# Side-chain changes in a nanobody against peroxiredoxin Bcp1

A site that mixes hydrophobic side chains with charged and polar ones poses a chemical problem: a binder must cover the nonpolar surface without burying polar groups that then lack a partner. The site considered here spans helices, strands and loops of the thioredoxin domain of peroxiredoxin Bcp1 from *Schizosaccharomyces pombe*. The binder is a 125-residue nanobody (VHH).

Target sequence: IQVGDVIPDITLPDEDGTSIRLRDITANKGLVIFAYPKASTPGCTKQGCGFRDNYPKIQASDYEVLGLSFDTSKAQKAFKDKQNFPYHLLSDPKGELIKKLGAEKPGGGKLFRSHWIFEKGTG

Starting design: QVQLVESGGGLVQAGGSLRLACIASGRTFSEYATAWFRQAPGKEREFVAAITESGRDTYYGESVKGRFTISRDNAKNTVYLQMNRLKPEDTAVYFCAAAPMVLVGGEPILLGKFWGQGTQVTVSS

The predicted pose of the binder on its target:
């Protein structure tokens, strides 16, 4: 995915199993998606805590935050609860969104730690 | 609404220097962080440098660290990029952007960027 691309029209479950349609969010707010290889690892925790600590300013800019990984909703829920993340974590076990974002390494099964920023109205 | 115009691009020999300016019009320029990005032919847009609203903190991409310096003059609504020891690999269209900024893990993240039109920098060997 490249600068200026429209967010994919994908729906994924969050940590509670609730379907989150990405374009419903970008219709009303900007969106930051950050991806991590595996929930509850030190690097992913540090990244997620950084977004948590900055969440008030991100919200004040009319943006929402979503985490993203191959983990199940249950693993994402445990991660969110332990770290008190105020935003949702998407479960993408099949890599549907991860692949479209270009976050997966060749050979599959691993991804680069990264983030993407989608402006309001891109969906 | 913020409008941004870049200037100062051109042709320069390797090892030389250029100073780019990003001049803003409209309200609220001093309320936004400003960043420079660049895009070489056939490549994705790459982060170059960023400076906070106050000018107190600066951030640089690894490929330019130590060679480029970003600064701002809020009285003139202008952000500068001093580019020294230029290499052919620095050839690109350079864009400035203004946006609210947050730091996550030491990385600047710009939210809802207003973009300039870009200025060409060409470094000959």
């Amino acid at each position: 995915i490249q600068v200026g691309d429209v967010i994919p029209d994908i729906t994924l479950p969050d940590e509670d199993g609730t379907s989150i349609r990405l374009r419903d969010i970008t219709a009303n707010k900007g969106l930051v998606i950050f991806a991590y290889p595996k929930a509850s690892t030190p690097g992913c925790t540090k990244q997620g805590c950084g977004f948590r600590d900055n969440y008030p300013k991100i919200q004040a800019s009319d943006y929402e935050v979503l985490g993203l990984s191959f983990d199940t909703s249950k693993a994402q829920k445990a991660f969110k609860d332990k770290q008190n993340f105020p935003y949702h974590l998407l479960s993408d076990p099949k890599g549907e969104l991860i692949k479209k974002l270009g976050a997966e390494k060749p050979g599959g099964g691993k991804l680069f730690r990264s983030h993407w920023i989608f402006e309001k109205g891109t969906g | 609404q913020v409008q941004l115009v870049e200037s100062g691009g051109g042709l320069v020999q390797a090892g030389g220097s250029l100073r780019l300016a990003c001049i803003a019009s409209g309200r609220t320029f001093s309320e936004y962080a400003t960043a420079w990005f660049r895009q070489a032919p056939g490549k994705e847009r790459e982060f170059v440098a960023a400076i906070t609203e106050s000018g107190r903190d600066t951030y640089y991409g690894e490929s330019v660290k130590g060679r480029f310096t970003i600064s701002r003059d809020n009285a003139k609504n202008t952000v500068y990029l001093q580019m020294n020891r230029l290499k052919p690999e620095d050839t690109a269209v350079y864009f400035c952007a203004a946006a609210p900024m947050v730091l996550v893990g030491g990385e600047p993240i710009l939210l809802g960027k207003f973009w300039g039109q870009g200025t060409q920098v060409t470094v000959s060997s």

Numbering is sequential along each chain and follows no antibody scheme. All structures and outcomes are computed, so statements about binding describe predicted interface quality, untested by experiment.

The starting design engages the target mainly through CDR3. Each trial is made from, and compared with, the best design so far, called the reference. Changes are carried forward only when they outperform it.

## V104I

V104I in CDR3 underperforms the starting design in silico. Binder V104 rests against G50 and F51 on a target helix, whereas the isoleucine variant has no reliable predicted pose. Glycine lets a neighbour approach the helix backbone closely, so there may be little room for an extra carbon.

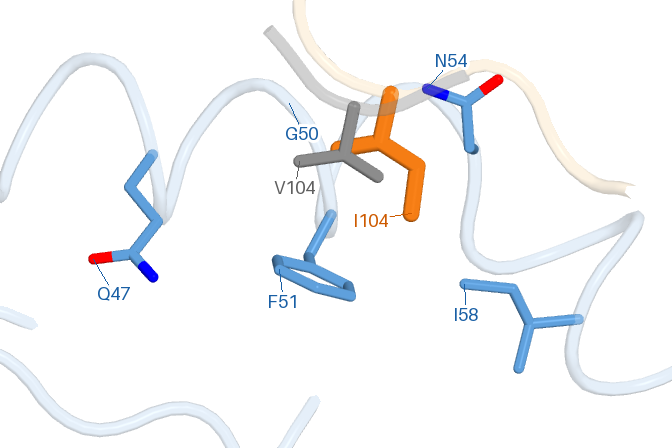
V104I beside target Q47, G50, F51, N54 and I58, with the old side chain gray, the new one orange and target residues blue. The close-ups each come from a single predicted structure, whose polar contacts are dashed; the text goes by what most predictions agree on, which may be fewer bonds.

## P100N

P100N leaves the design about as likely to bind, by the model. Proline and asparagine at this CDR3 position both only graze target S61, and the proline ring seems unnecessary for shaping the loop. The reference keeps P100.

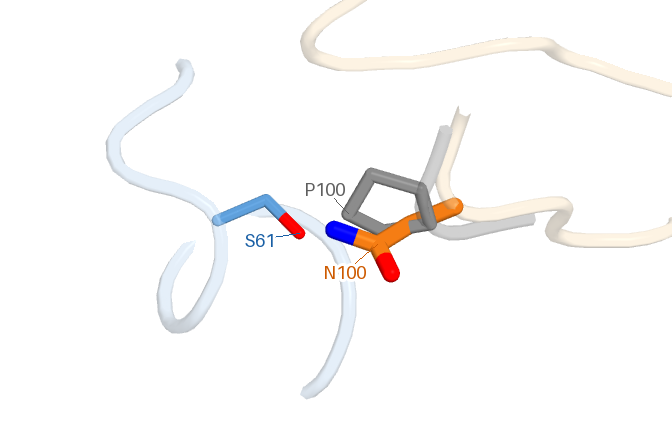
P100N beside target S61.

## V104M

With V104M, the design underperforms in silico. Valine's fit against target G50 and F51 gives way to an uncertain placement of the binder. Methionine is flexible and unbranched yet fails as isoleucine does, suggesting that size is the shared difficulty.

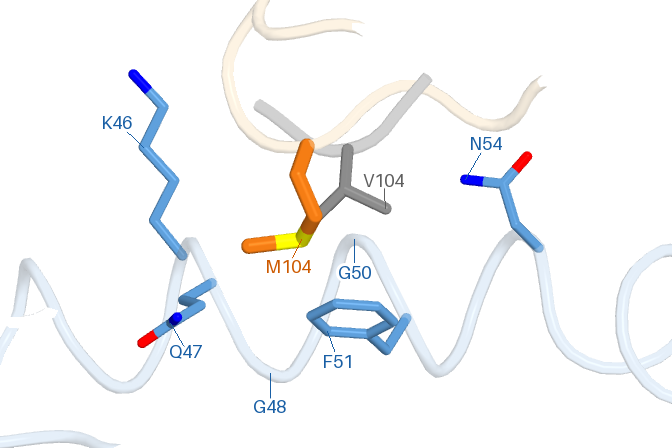
V104M with target K46, Q47, G48, G50, F51 and N54.

## V102H

By the model, V102H makes binding less likely. V102 in CDR3 lies against target N54, K57 and I58, and the histidine variant cannot be placed with confidence. A polar imidazole may be a poor partner for I58 and the aliphatic stem of K57.

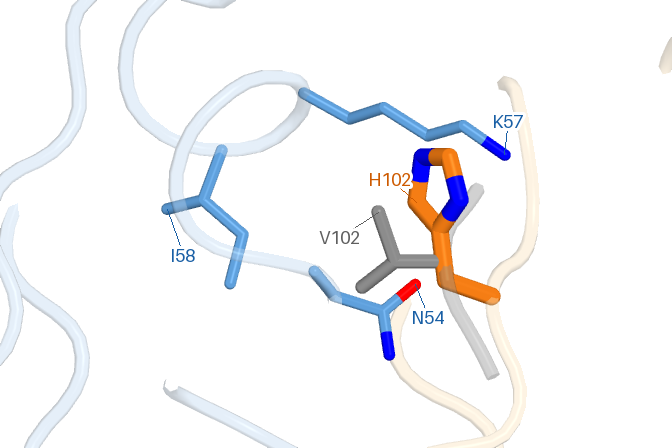
V102H with target N54, K57 and I58.

## L103I

L103I underperforms the reference in silico. The backbone of L103 in CDR3 hydrogen-bonds to target N54, while its isomer yields no dependable pose. Branching nearer the main chain might disturb the loop, but the contacts do not establish a cause.

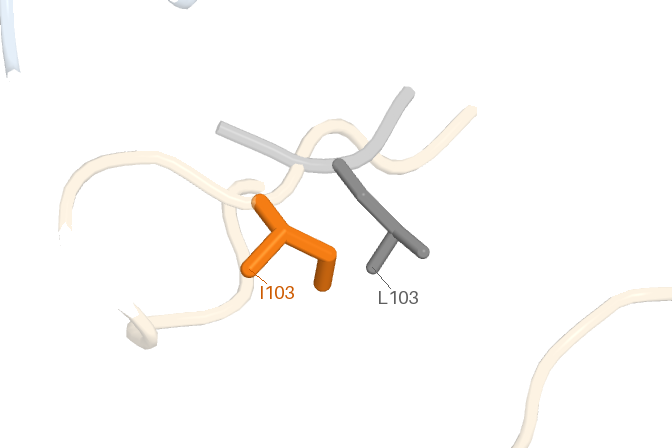
L103I, with no target residue near enough to be drawn.

## L111P

The L111P variant is less likely to bind, by the model. L111 in CDR3 nestles among target I58, S61 and Y63, bridging helix and strand, and with proline the binding mode becomes uncertain. Proline has less reach and restricts the backbone, either of which could spoil this fit.

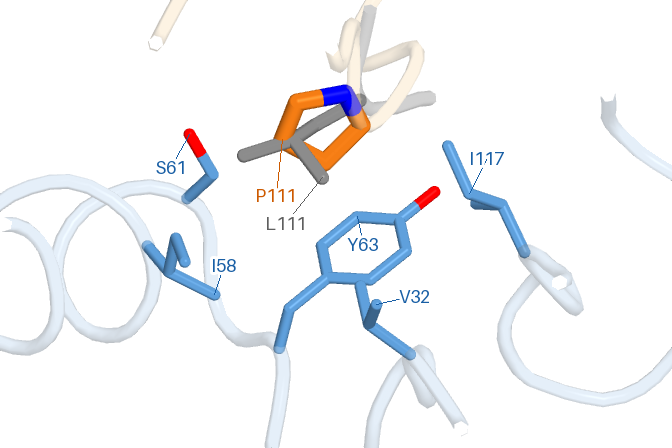
L111P with target V32, I58, S61, Y63 and I117.

## L110G+G112E

L110G+G112E underperforms by a wide margin in silico. In the reference CDR3, L110 brushes target I117 and the G112 backbone hydrogen-bonds to target Y63; the variant has no well-defined pose. Glycine could loosen the loop, and glutamate could be repelled by target E119, but the two effects cannot be separated.

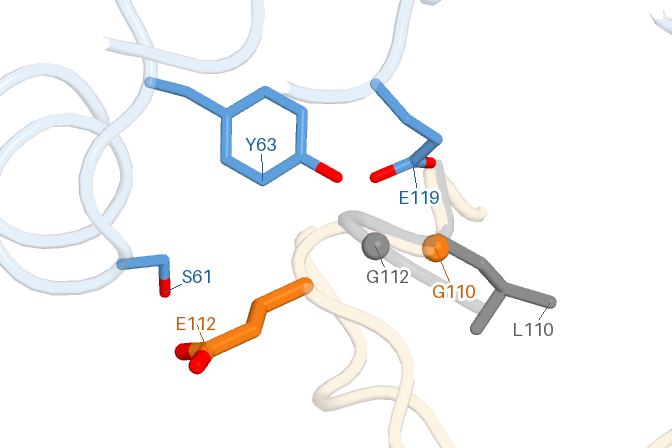
L110G+G112E with target S61, Y63 and E119.

## V102Y

V102Y lowers the modelled likelihood of binding. No convincing arrangement replaces valine's contacts with target N54, K57 and I58. Like histidine, tyrosine brings both a ring and a polar group, and the polar group may be costly to bury here.

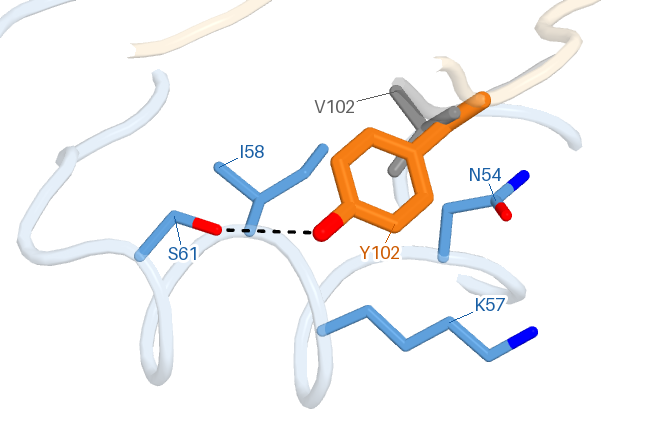
V102Y with target N54, K57, I58 and S61.

## G112I

G112I outperforms the starting design in silico and becomes the reference. Binder I112 keeps the backbone hydrogen bond to target Y63 and adds side-chain contact with target V3, which binder framework residues F37 and W115 now also touch. Binder I109 meanwhile trades target I117 for V32. The isoleucine plausibly helps assemble a small hydrophobic cluster around V3, to which glycine offers no side chain.

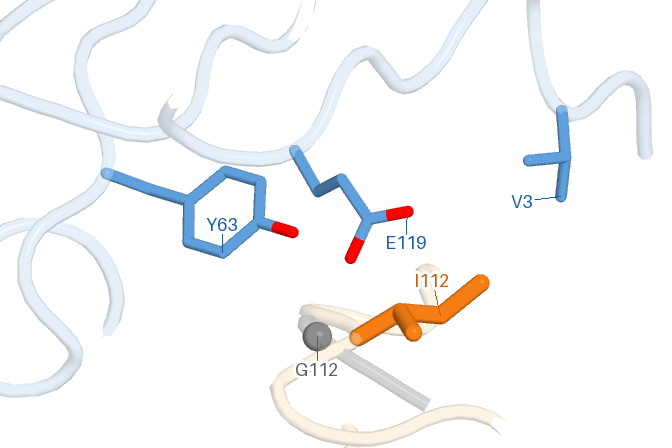
G112I with target V3, Y63 and E119.

## E107Y

E107Y performs on a par with the reference in silico and is not kept. E107 in CDR3 only skims target I1 and H115, and tyrosine finds no lasting partner. Binder W115 also loses its contact with target V3, at no evident cost.

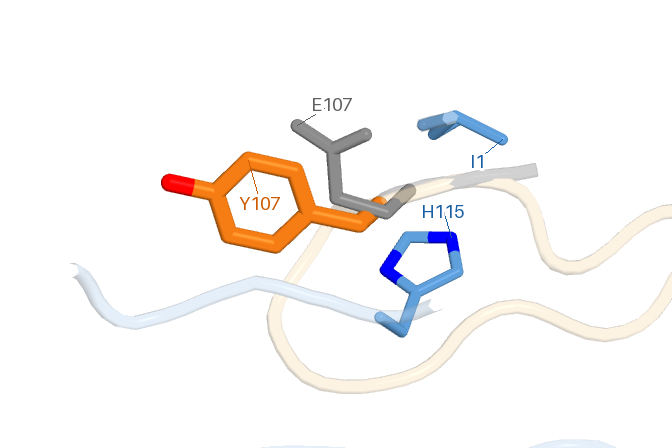
E107Y with target I1 and H115.

## T28G

By the model, T28G makes little difference to the likelihood of binding. Neither residue at this CDR1 position engages the target consistently. Binder V104 gains contact with target Q47 without a clear benefit, and T28 stays.

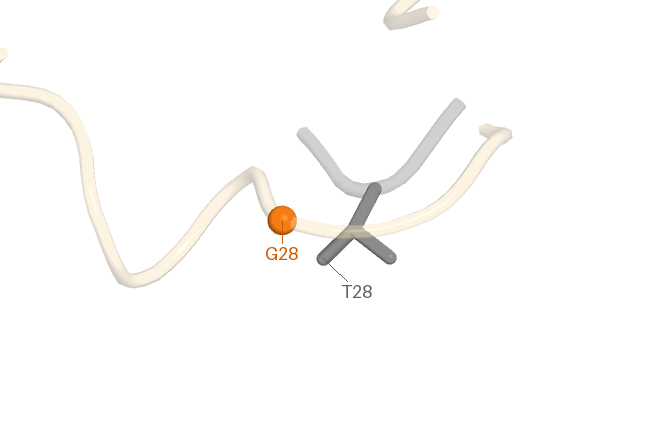
T28G, with no target residue close enough to show.

## L103V+G105L

L103V+G105L is more likely to bind, by the model, and both changes join G112I in the reference. Binder G105 has no stable contact, whereas L105 lies against target K46 and Q47. Binder V103 only grazes target N54, losing the backbone hydrogen bond that L103 makes. Leucine covering the methylene groups of lysine and glutamine is a reasonable explanation for the gain, although neither change is tested alone.

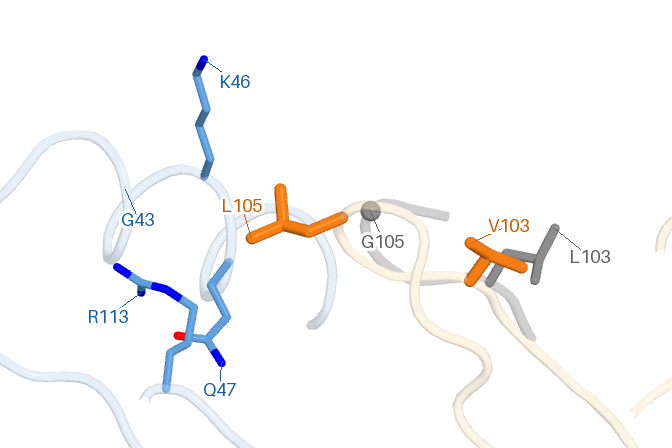
L103V+G105L with target G43, K46, Q47 and R113.

## T34V+V104I

In silico, T34V+V104I greatly underperforms the reference. Position 34 in CDR1 has no persistent target contact before or after. Binder I104 still meets target G50 and F51 but loses Q47, and binder I109 shifts from target V32 to I117. The result agrees with V104I alone, although T34V may contribute through the nanobody's own fold.

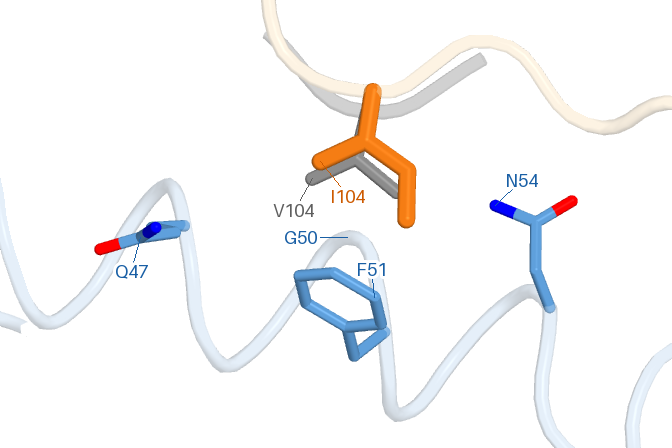
V104I with target Q47, G50, F51 and N54.

## M101W+I109T

M101W+I109T is far less likely to bind, by the model. Binder W101 preserves methionine's backbone hydrogen bond to target K57. Binder T109 still touches target V32 and H115 and adds a hydrogen bond to H115, but loses isoleucine's contact with target F51. Elsewhere, binder E107 hydrogen-bonds to the backbone of target I1, which binder L110 also touches. These additions may fail to repay the lost nonpolar contact with F51, though the bulky tryptophan could also be responsible.

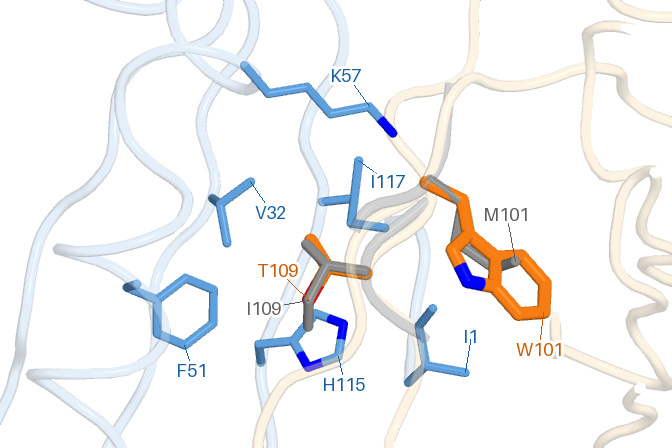
M101W+I109T with target I1, V32, F51, K57, H115 and I117.

## I112S

I112S underperforms severely in silico. In the current reference, binder I112 holds target Y63 through a backbone hydrogen bond, and the serine variant cannot be positioned reliably. Serine could in principle form the same bond, so the loss probably reflects isoleucine's nonpolar bulk or its influence on loop shape.

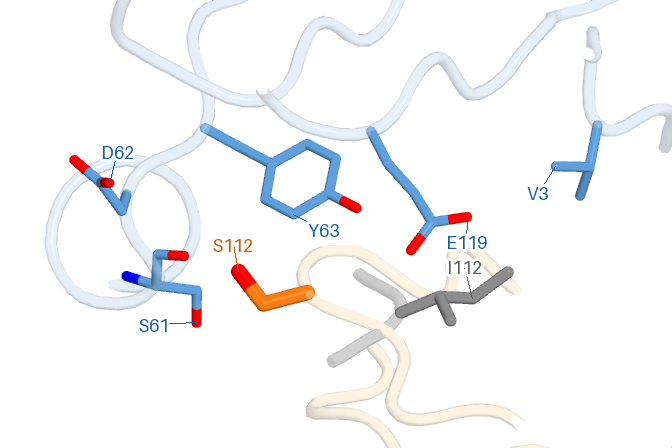
I112S laid onto the earlier design's pose, with target V3, S61, D62, Y63 and E119.

## V102F

V102F outperforms the reference in silico and is retained. Binder F102 keeps valine's contacts with target N54 and I58 and exchanges K57 for F51. Because histidine and tyrosine both underperform here, the position appears to accept a ring best when it is wholly nonpolar. Those variants predate the other CDR3 changes, however, so the surrounding loop may also matter.

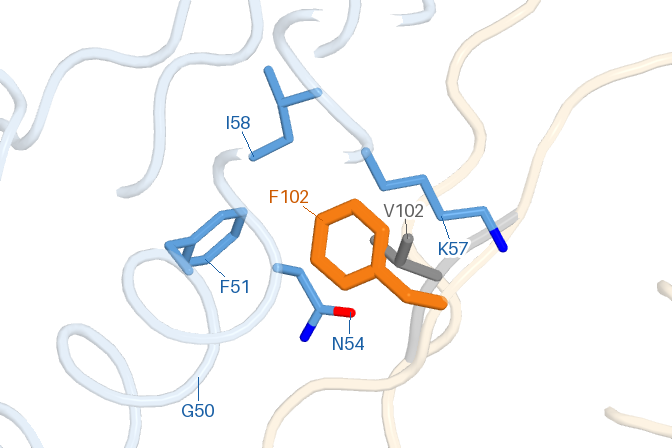
V102F with target G50, F51, N54, K57 and I58.

## The final design: V102F+L103V+G105L+G112I

The best design carries V102F+L103V+G105L+G112I, all in CDR3. By the model, it is far more likely to bind than the starting design, although confidence in its predicted interface is moderate.

Final sequence: QVQLVESGGGLVQAGGSLRLACIASGRTFSEYATAWFRQAPGKEREFVAAITESGRDTYYGESVKGRFTISRDNAKNTVYLQMNRLKPEDTAVYFCAAAPMFVVLGEPILLIKFWGQGTQVTVSS

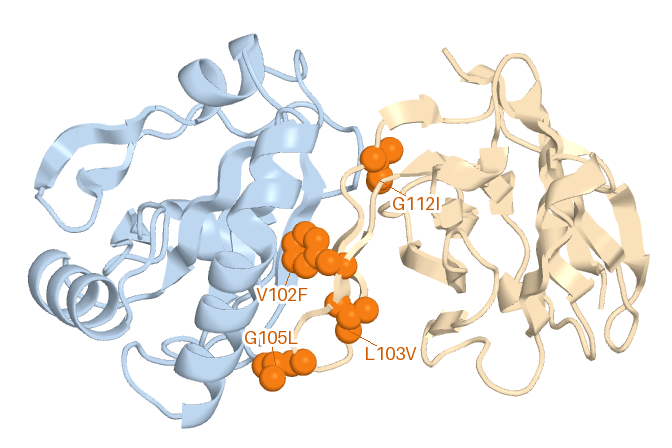
The whole final complex, with the target pale blue, the binder pale orange and the side chains that differ from the start as orange spheres.

## What this target wants from a binder

The predictions favor a CDR3 that lays nonpolar side chains of matched size around target F51. Binder F102, V104 and I109 all touch this ring, with F102 also covering target N54 and I58, V104 covering Q47 and G50, and I109 reaching H115. Among the residues tried, phenylalanine is preferred at 102 and compact valine at 104, while the case for isoleucine at 109 rests on a paired change.

Around this centre, the predictions favor binder L111 against target I58, S61 and Y63, and isoleucine at 112. Binder L105, introduced together with V103, extends the final interface to target K46, Q47 and R113. Polar anchoring comes from the backbones of binder M101 and I112, bonded to target K57 and Y63, and from binder E107 and W115, bonded to target H115 and E119. Framework F37 and W115 cover target V3, although the direct contact between binder I112 and V3 does not persist.

The predictions disfavor larger residues at binder position 104, polar rings at 102, isoleucine at 103, proline at 111 and serine at 112. They also disfavor the pairs L110G+G112E and M101W+I109T, the latter despite its added hydrogen bonds. The single changes tried at 28, 100 and 107 offer no clear predicted benefit.